The target, a bacterial thioredoxin-like fold domain-containing protein: MLSIKVLGPGCANCRKLEEVAREAVAATGVEAEIFKVTDMQQIIAYDVLKTPGLVINEKLVSSGRIPTPVSVAEWIRAAG

The starting nanobody: EVQVVESGGGLVQPGGSLRLSCAASGFSFSETYYLMAWYRQAPGNQHERVAIIFNSGITDYRDSVKGRFTISRDNAKNTGYLQMNSLKSEDTAVYYCATTLYTLGTRIEANRYWGQGTQVTVSS

A model of the two together, with the target as the first chain:
Amino acid sequence: MLSIKVLGPGCANCRKLEEVAREAVAATGVEAEIFKVTDMQQIIAYDVLKTPGLVINEKLVSSGRIPTPVSVAEWIRAAG
Amino acid sequence: EVQVVESGGGLVQPGGSLRLSCAASGFSFSETYYLMAWYRQAPGNQHERVAIIFNSGITDYRDSVKGRFTISRDNAKNTGYLQMNSLKSEDTAVYYCATTLYTLGTRIEANRYWGQGTQVTVSS
């Protein structure tokens, strides 16, 4: 089961990143769970300097931007 | 019961055009999170994805078809399309539509549905 975390305080960009992550999971067919992390102490623990952040299997793969679902799907396949 | 049916294949000369359709039933495009992709397979080859359209409307294409193929959808008709222009002999294949339905929530549940395929032959 792949673990995906969307890091951020719940802003519009964070919600958009969540949608992108769901699209990417669906495109790959990998079983995954998506978590929203809004607690700032937990967010800082991933060394994220700019939200939204995207974490796949505890590795920060993106910060401060909203990647394409194509890119996220590639990262998901690499992690699985 | 979710079903997906392709149509629109046929025989066409090089440089010609075809429009493939992917009709879906058993769910509503307007009420369901989904993505749709077109795959193709020539005899003796592995299948390959040629185009995808995401629930958001973002599209992506295989490099060999960029600029010639356009994927689109009409949610009111529960139908997706692949417009194929400037066809070449290497585009000859059986084309398959795949529709993936997925849910919201912490755990992503996604189900993929394939059609039967439609033959596209590009020959003089």
């Amino acid at each position: 089961m792949l673990s995906i975390k969307v890091l951020g305080p719940g802003c519009a960009n964070c919600r958009k990143l969540e949608e992108v992550a769901r699209e990417a999971v669906a495109a790959t067919g990998v079983e995954a769970e998506i978590f929203k992390v809004t607690d700032m102490q937990q967010i800082i623990a991933y060394d994220v300097l700019k939200t939204p952040g995207l974490v796949i299997n505890e590795k920060l793969v993106s910060s401060g931007r909203i990647p394409t679902p194509v890119s996220v799907a590639e990262w998901i396949r690499a992690a699985g | 019961e979710v079903q997906v049916v392709e149509s629109g294949g046929g025989l066409v000369q090089p440089g010609g055009s075809l429009r493939l359709s992917c009709a879906a039933s058993g769910f509503s495009f307007s009420e369901t999170y989904y993505l749709m992709a077109w795959y193709r397979q020539a005899p003796g080859n592995q299948h390959e994805r040629v185009a995808i359209i995401f629930n958001s409307g973002i599209t992506d294409y295989r490099d060999s078809v960029k600029g010639r193929f356009t994927i689109s959808r009409d949610n009111a008709k529960n139908t997706g399309y692949l417009q194929m222009n400037s066809l070449k002999s290497e585009d000859t294949a059986v084309y398959y539509c795949a529709t993936t339905l997925y849910t919201l929530g912490t755990r992503i549940e996604a189900n993929r549905y394939w059609g039967q395929g439609t033959q596209v032959t590009v020959s003089s």

The site centred on the target helix running from Glu19 to Ala27, flanked by the strand from Ala32 to Phe35 and by Pro69 and Val70 of another helix. The nanobody's CDR1 touched the central helix, CDR2 spanned both helices, and CDR3 covered target Ala26 and paired with the strand through backbone hydrogen bonds. Numbering runs sequentially along each chain, not by an antibody scheme. All structures and binding changes here came from computational prediction, not measurement.

The Tyr33Arg mutant was predicted to bind the target more avidly than the starting design. The CDR1 tyrosine had made no lasting contact, whereas arginine lay against target Glu19 and formed a salt bridge with it. Binder Tyr102 also gained contact with target Glu23. Giving the acidic side chain a charged partner was the likely benefit, and this candidate became the running best.

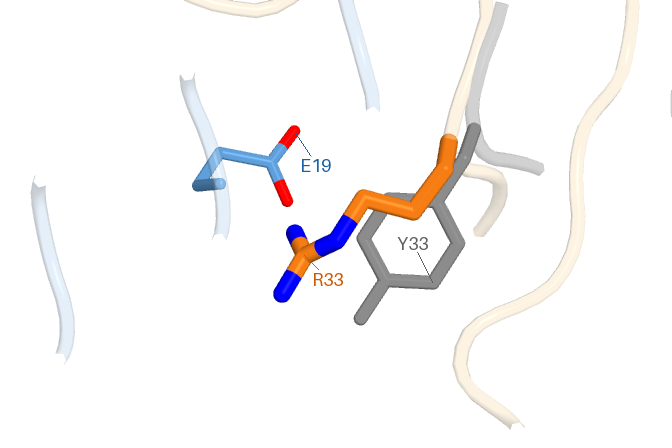
Tyr33Arg beside target Glu19, with the old side chain in gray, the new one in orange and the target in blue. Only one of the repeated predictions is pictured each time, with dashes for its possible hydrogen bonds; a bond that most other predictions lack is treated as absent in the text.

With Phe54Leu/Gly105Ala made, the binder was expected to bind far worse. Phe54 in CDR2 had bridged target Glu23, Ala27, Pro69 and Val70, and the Gly105 backbone in CDR3 had hydrogen-bonded to target Arg22. No reliable complex emerged. Leucine may have covered too little surface, or the added methyl may have strained the loop.

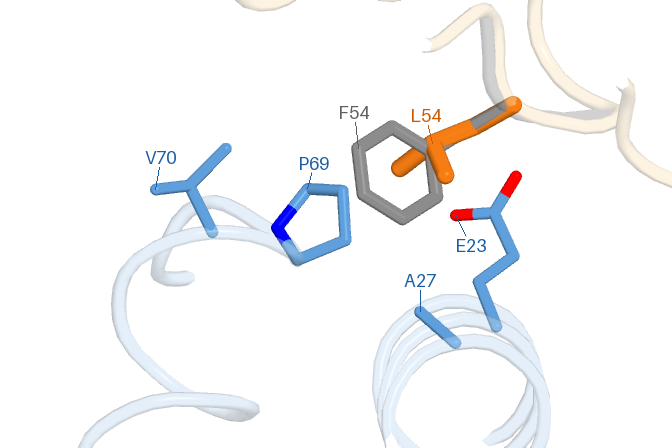
Phe54Leu laid onto the earlier pose, with target Glu23, Ala27, Pro69 and Val70.

Grafting Arg33His/Leu104Tyr onto the running best loosened its modelled grip. Histidine, shorter and mostly neutral, only grazed target Glu19, and binder Tyr102 lost target Glu23. In CDR3, Tyr104 hydrogen-bonded to target Glu19 and leaned on Arg22, replacing leucine's backbone bond to that arginine. These new contacts perhaps failed to repay the lost salt bridge.

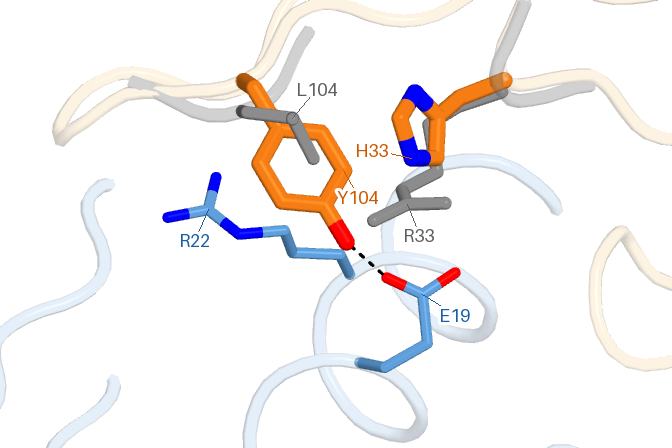
Arg33His and Leu104Tyr with target Glu19 and Arg22.

Introducing Thr100Trp sharply lowered the predicted affinity. The small CDR3 threonine had rested directly on target Ala26, and with tryptophan the binder could not be placed with confidence. There was probably no room for an indole so near the helix.

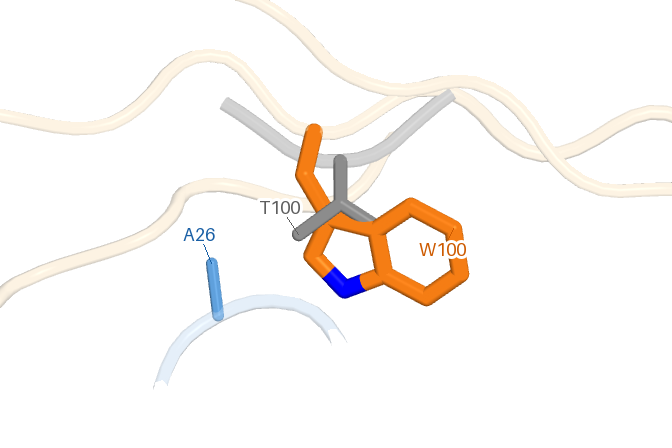
Thr100Trp beside target Ala26.

When the binder carried Leu35Ile/Ala110Lys, its computed affinity fell. Ile35 in CDR1 kept leucine's contacts with target Ala26 and Ala27 and added Glu23. Lys110 in CDR3 kept target Ala26, reached Val25 and hydrogen-bonded to the Val30 backbone, while binder Arg112 lost its bond to the target Ala27 backbone. These changes, mostly gains, did not readily explain the decline.

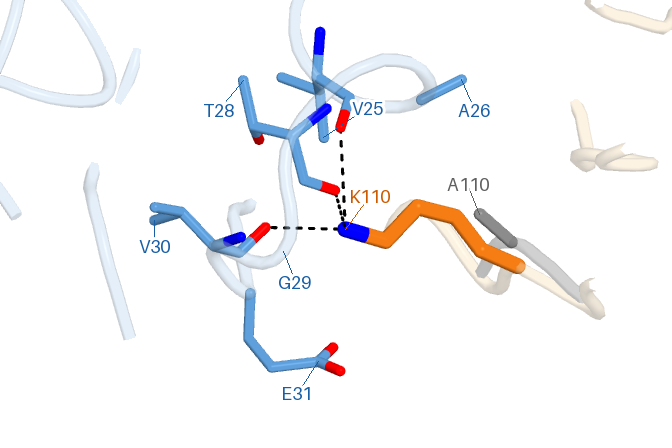
Ala110Lys with target Val25, Ala26 and Thr28 through Glu31.

The Leu35Val/Ile58Val variant's affinity probably rose above the running best, according to the prediction. Val35 exchanged target Ala26 for Glu23 while keeping Ala27, and Val58 in CDR2 sat on target Pro69 as isoleucine had. Binder Asn55 stopped pressing against target Glu23. Smaller side chains may have let the surfaces settle together more comfortably, though neither mutation was tested alone. Both were carried forward.

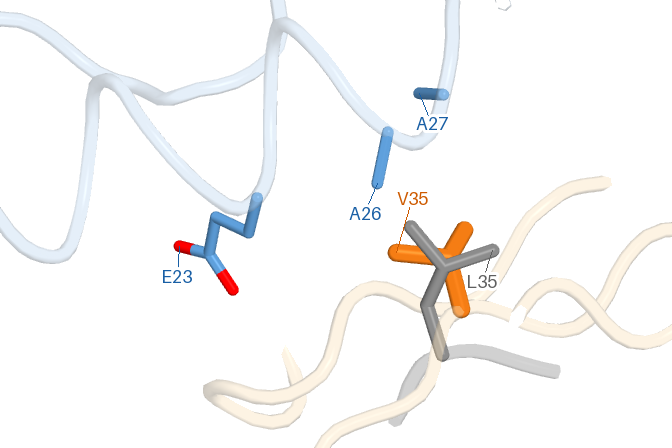
Leu35Val with target Glu23, Ala26 and Ala27.

The Leu104Gln/Arg107Trp mutant was predicted to bind far less avidly than the running best. Trp107 lay on target Met1, which arginine had only brushed, but the backbones of binder residues 103 and 104 both lost their hydrogen bonds to target Arg22. Binder Thr106 also traded target Phe35 for Glu33. The pair seemed to have unseated this stretch of CDR3.

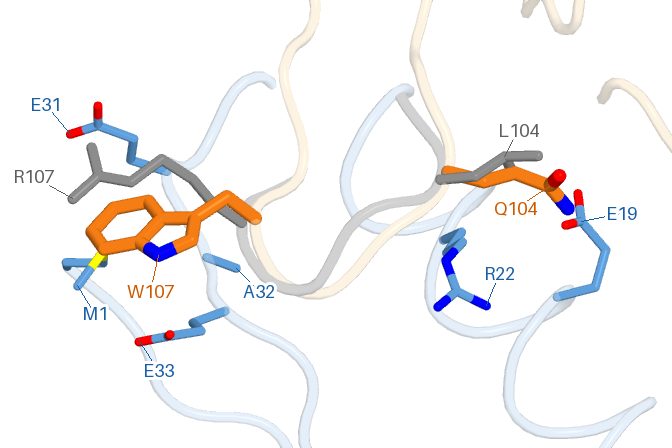
Leu104Gln and Arg107Trp with target Met1, Glu19, Arg22 and Glu31 through Glu33.

With Asn55Arg/Thr103Arg in place, binding was expected to be much worse. Both original residues had hydrogen-bonded through their backbones, Asn55 in CDR2 to target Glu23 and Thr103 in CDR3 to target Arg22. The candidate gave no trustworthy binding mode, so repulsion between binder Arg103 and target Arg22 remained only a possibility.

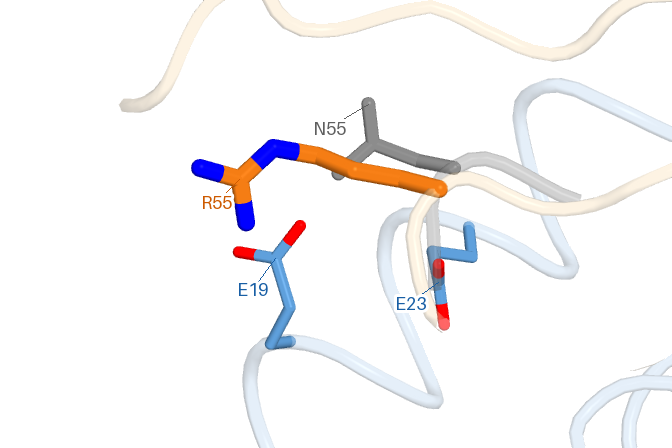
Asn55Arg with target Glu19 and Glu23.

Grafting Phe54Tyr/Ala110Ile onto the running best improved its predicted grip. Tyr54 preserved the ring's contacts across both target helices. Ala110 had scarcely reached target Ala26, whereas isoleucine covered Val25, Ala26 and Gly29, and binder Arg112 gained a hydrogen bond to the target Ala26 backbone. Fuller hydrophobic burial of the helix end was a plausible reason, although the tyrosine may also have contributed. This candidate became the running best.

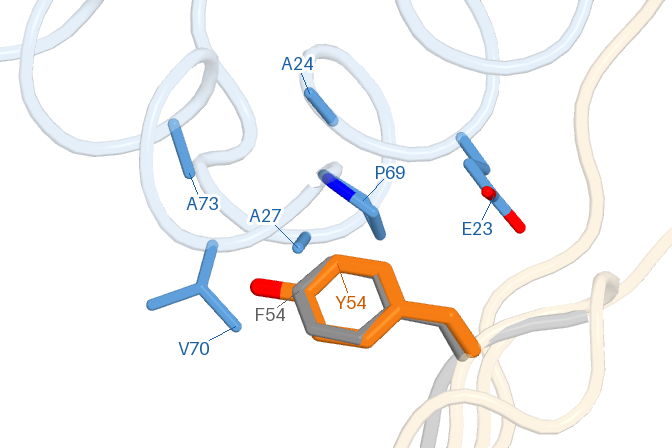
Phe54Tyr with target Glu23, Ala24, Ala27, Pro69, Val70 and Ala73.

Introducing Met36Leu kept the computed affinity about the same. Neither side chain at this CDR1 position engaged the target consistently, which fitted the neutral result, and methionine stayed.

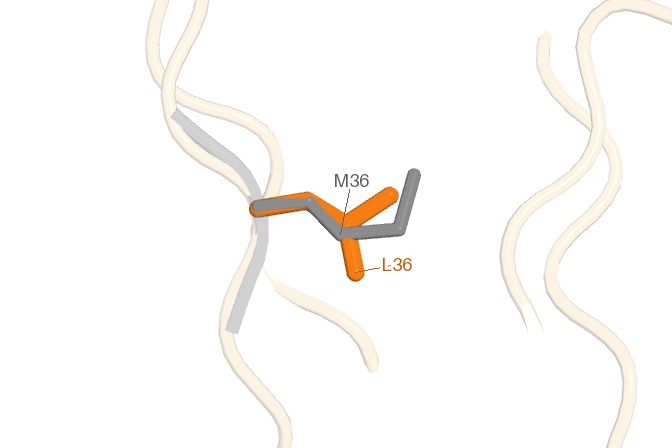
Met36Leu, with no target residue near enough to draw.

When the binder carried Asn55Lys/Leu104Gly, its predicted affinity fell. Lys55 kept the backbone bond to target Glu23, but Gly104 lost the one to target Arg22, and binder Arg33 now lay near that like charge. Binder Ile110 slipped off target Val25, and framework Arg49 replaced binder Arg112 in bonding to the target Ala27 backbone. Glycine may have slackened CDR3, though the lysine could also have been responsible.

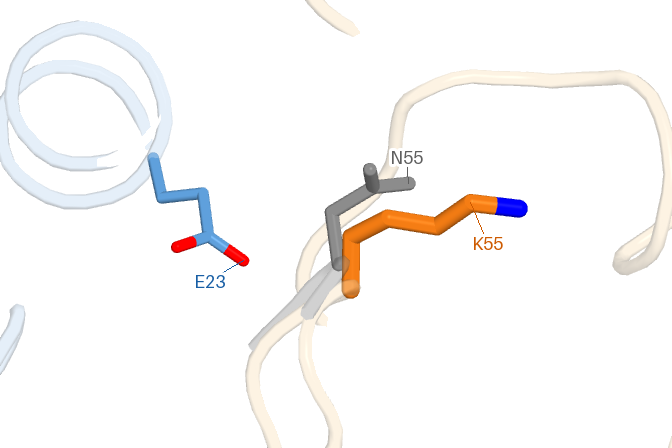
Asn55Lys beside target Glu23.

The Asn111Lys variant's modelled affinity stayed roughly level with the running best. Neither residue at this CDR3 position held a contact with the target. Binder Ile108 picked up some packing against target Ala32 to no evident advantage, and the mutation was left behind.

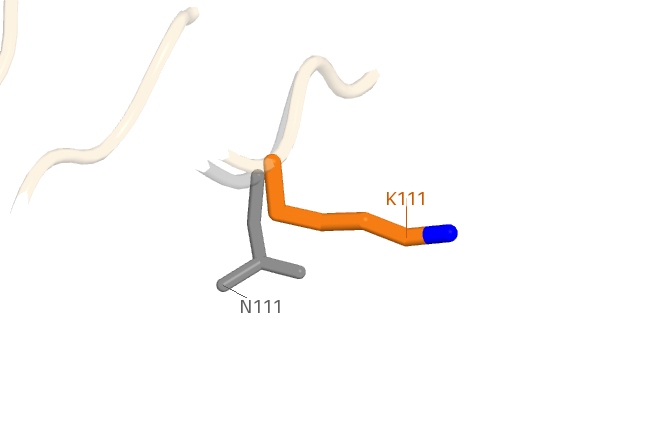
Asn111Lys, with no target residue within drawing range.

The single Asn55Lys mutant was expected to bind less avidly than the running best. The backbone bond to target Glu23 survived, but lysine formed no salt bridge with it. Binder Arg49 again took over from Arg112 at the target Ala27 backbone, and binder Leu104 settled against target Arg22. Lysine was therefore unfavorable even without the glycine, for reasons the contacts left unclear. A nearby acid did not guarantee a reward for positive charge.

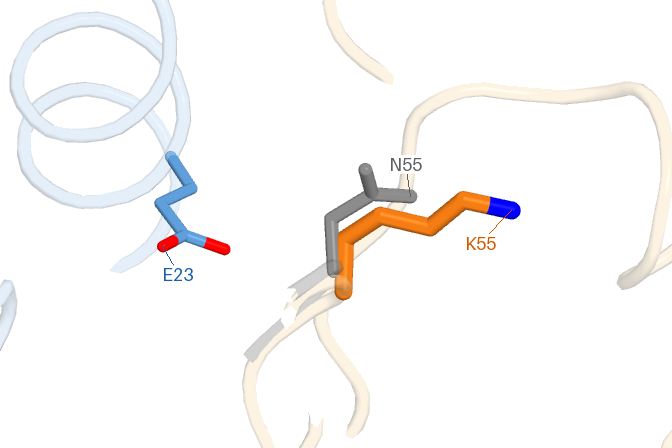
Asn55Lys with target Glu23.

With Tyr54Arg/Tyr102Ala made, the binder was predicted to bind far worse. Tyr54 had spanned the two helices, and Tyr102 in CDR3 had lain along target Arg22, Glu23 and Ala26. No dependable complex was found. Removing both rings probably stripped away much of the central packing, though their shares could not be separated.

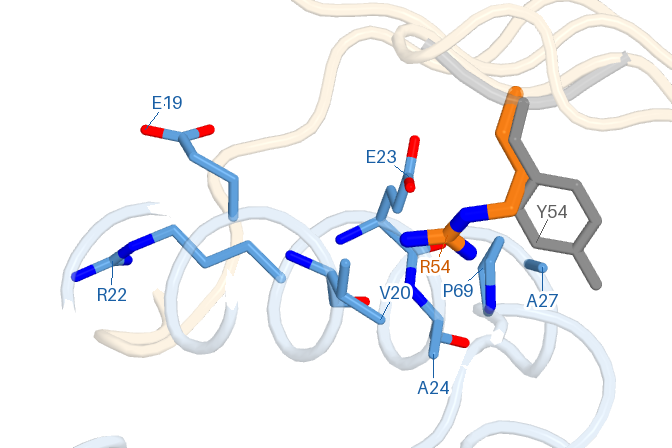
Tyr54Arg laid onto the earlier pose, with target residues including Glu19, Glu23, Ala27 and Pro69.

Grafting Tyr54Trp/Ser56Tyr onto the running best greatly loosened its modelled grip. Ser56 in CDR2 had held target Glu23 through both backbone and hydroxyl, with the Tyr54 ring against the same glutamate. The candidate's placement was uncertain, but two enlarged side chains may have crowded this spot while sacrificing the serine's hydrogen bond.

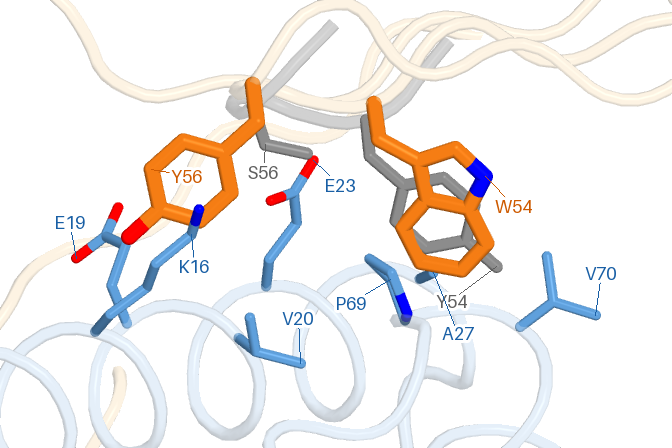
Tyr54Trp and Ser56Tyr with target residues including Glu19, Glu23, Pro69 and Val70.

Introducing Tyr54Phe/Val58Ile, which restored two starting residues, lowered the predicted affinity. Both positions kept their target partners, and binder Asn55 again pressed on target Glu23, so the contacts offered little explanation. The result did suggest that Tyr54, Val58 or both had been contributing in their own right.

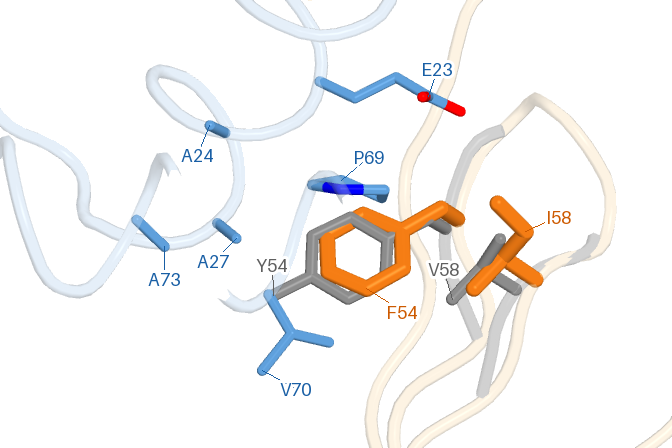
Tyr54Phe and Val58Ile with target Glu23, Ala24, Ala27, Pro69, Val70 and Ala73.

When the binder carried Arg107Gln/Ile108Thr, its computed affinity fell steeply. Arg107 had touched only target Met1, but Ile108 had nestled among target Arg22, Val25 and Ile34 while pairing its backbone with Ala32. No convincing arrangement remained. A smaller, polar threonine probably suited this groove between helix and strand poorly, although the glutamine's part was not isolated.

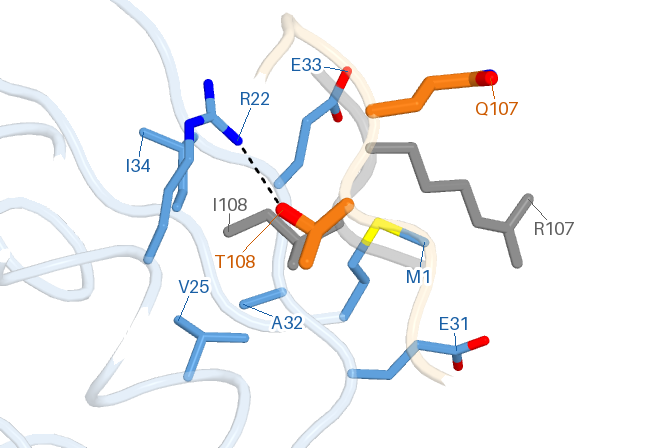
Arg107Gln and Ile108Thr with target Met1, Arg22, Val25 and Glu31 through Ile34.

The Thr100Phe/Arg112Met variant's predicted affinity sank far below the running best. Thr100 had sat on target Ala26, and Arg112 had hydrogen-bonded to the target backbone at Ala26 and Ala27. Neither replacement kept a stable contact, the binder shifted position, and its Ile52 left target Ala27. As with tryptophan, bulk at position 100 may have pushed the helix away, and methionine could not donate arginine's hydrogen bonds.

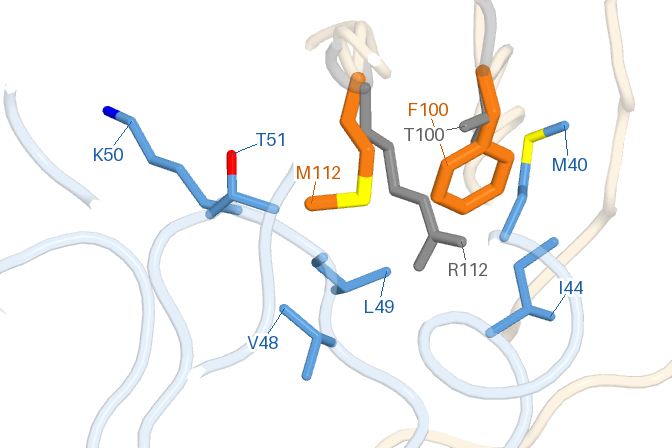
Thr100Phe and Arg112Met, with the old binder laid onto the new pose, near target Met40, Ile44 and Val48 through Thr51.

With Ile52Leu/Thr106Val made, the binder was expected to bind about equally well. Leu52 in CDR2 still met target Ala27, and Val106 retained the backbone pairing with target Ile34 and the contact with Phe35, suggesting that threonine's hydroxyl was dispensable. Binder Arg112 lost its bond to target Ala27 without apparent net cost. Neither mutation was kept.

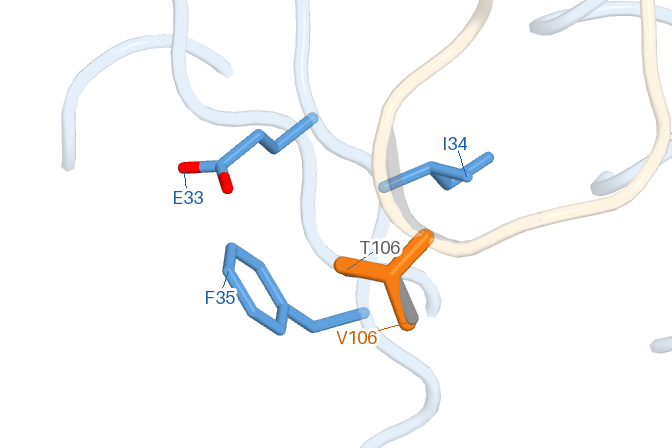
Thr106Val with target Glu33, Ile34 and Phe35.

The best design overall was thus Tyr33Arg/Leu35Val/Phe54Tyr/Ile58Val/Ala110Ile, which had a confidently modelled interface and was predicted to bind far better than the starting nanobody.

Its sequence: EVQVVESGGGLVQPGGSLRLSCAASGFSFSETRYVMAWYRQAPGNQHERVAIIYNSGVTDYRDSVKGRFTISRDNAKNTGYLQMNSLKSEDTAVYYCATTLYTLGTRIEINRYWGQGTQVTVSS

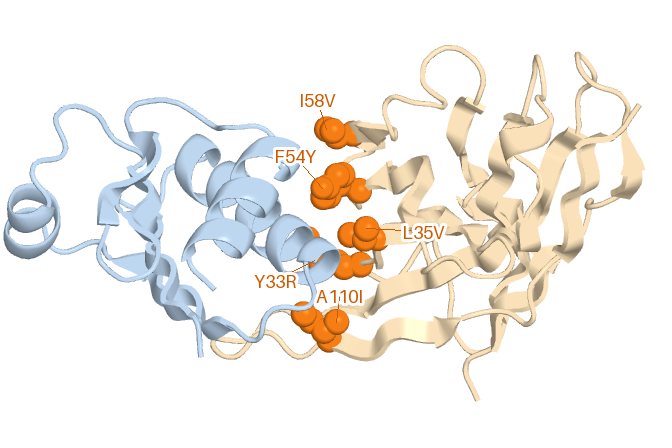
The whole final complex, with the target pale blue, the binder pale orange and side chains that differ from the start as orange spheres.

Against this target, the predictions favored a binder fitted closely around the central helix. They favored arginine at binder position 33 to pair with target Glu19, and aromatic rings at 54 and 102 across the helix face. Compact valines at 35 and 58 did well together, as did Tyr54 with Ile110 over the helix end. The best design also kept small residues at 56 and 100, facing target Glu23 and Ala26, hydrophobic Ile108 between helix and strand, and Arg112 against the target backbone. Its CDR3 main chain bonded to target Arg22 and the strand.

The predictions tolerated conservative changes at binder positions 36, 52 and 106, and lysine at 111. They argued against a large ring at 100 and a positive side chain at 55. On the less direct evidence of paired mutations, they also argued against crowding 54 and 56, removing the central rings, making 108 polar, or disturbing the backbone hydrogen bonds around 103 to 105.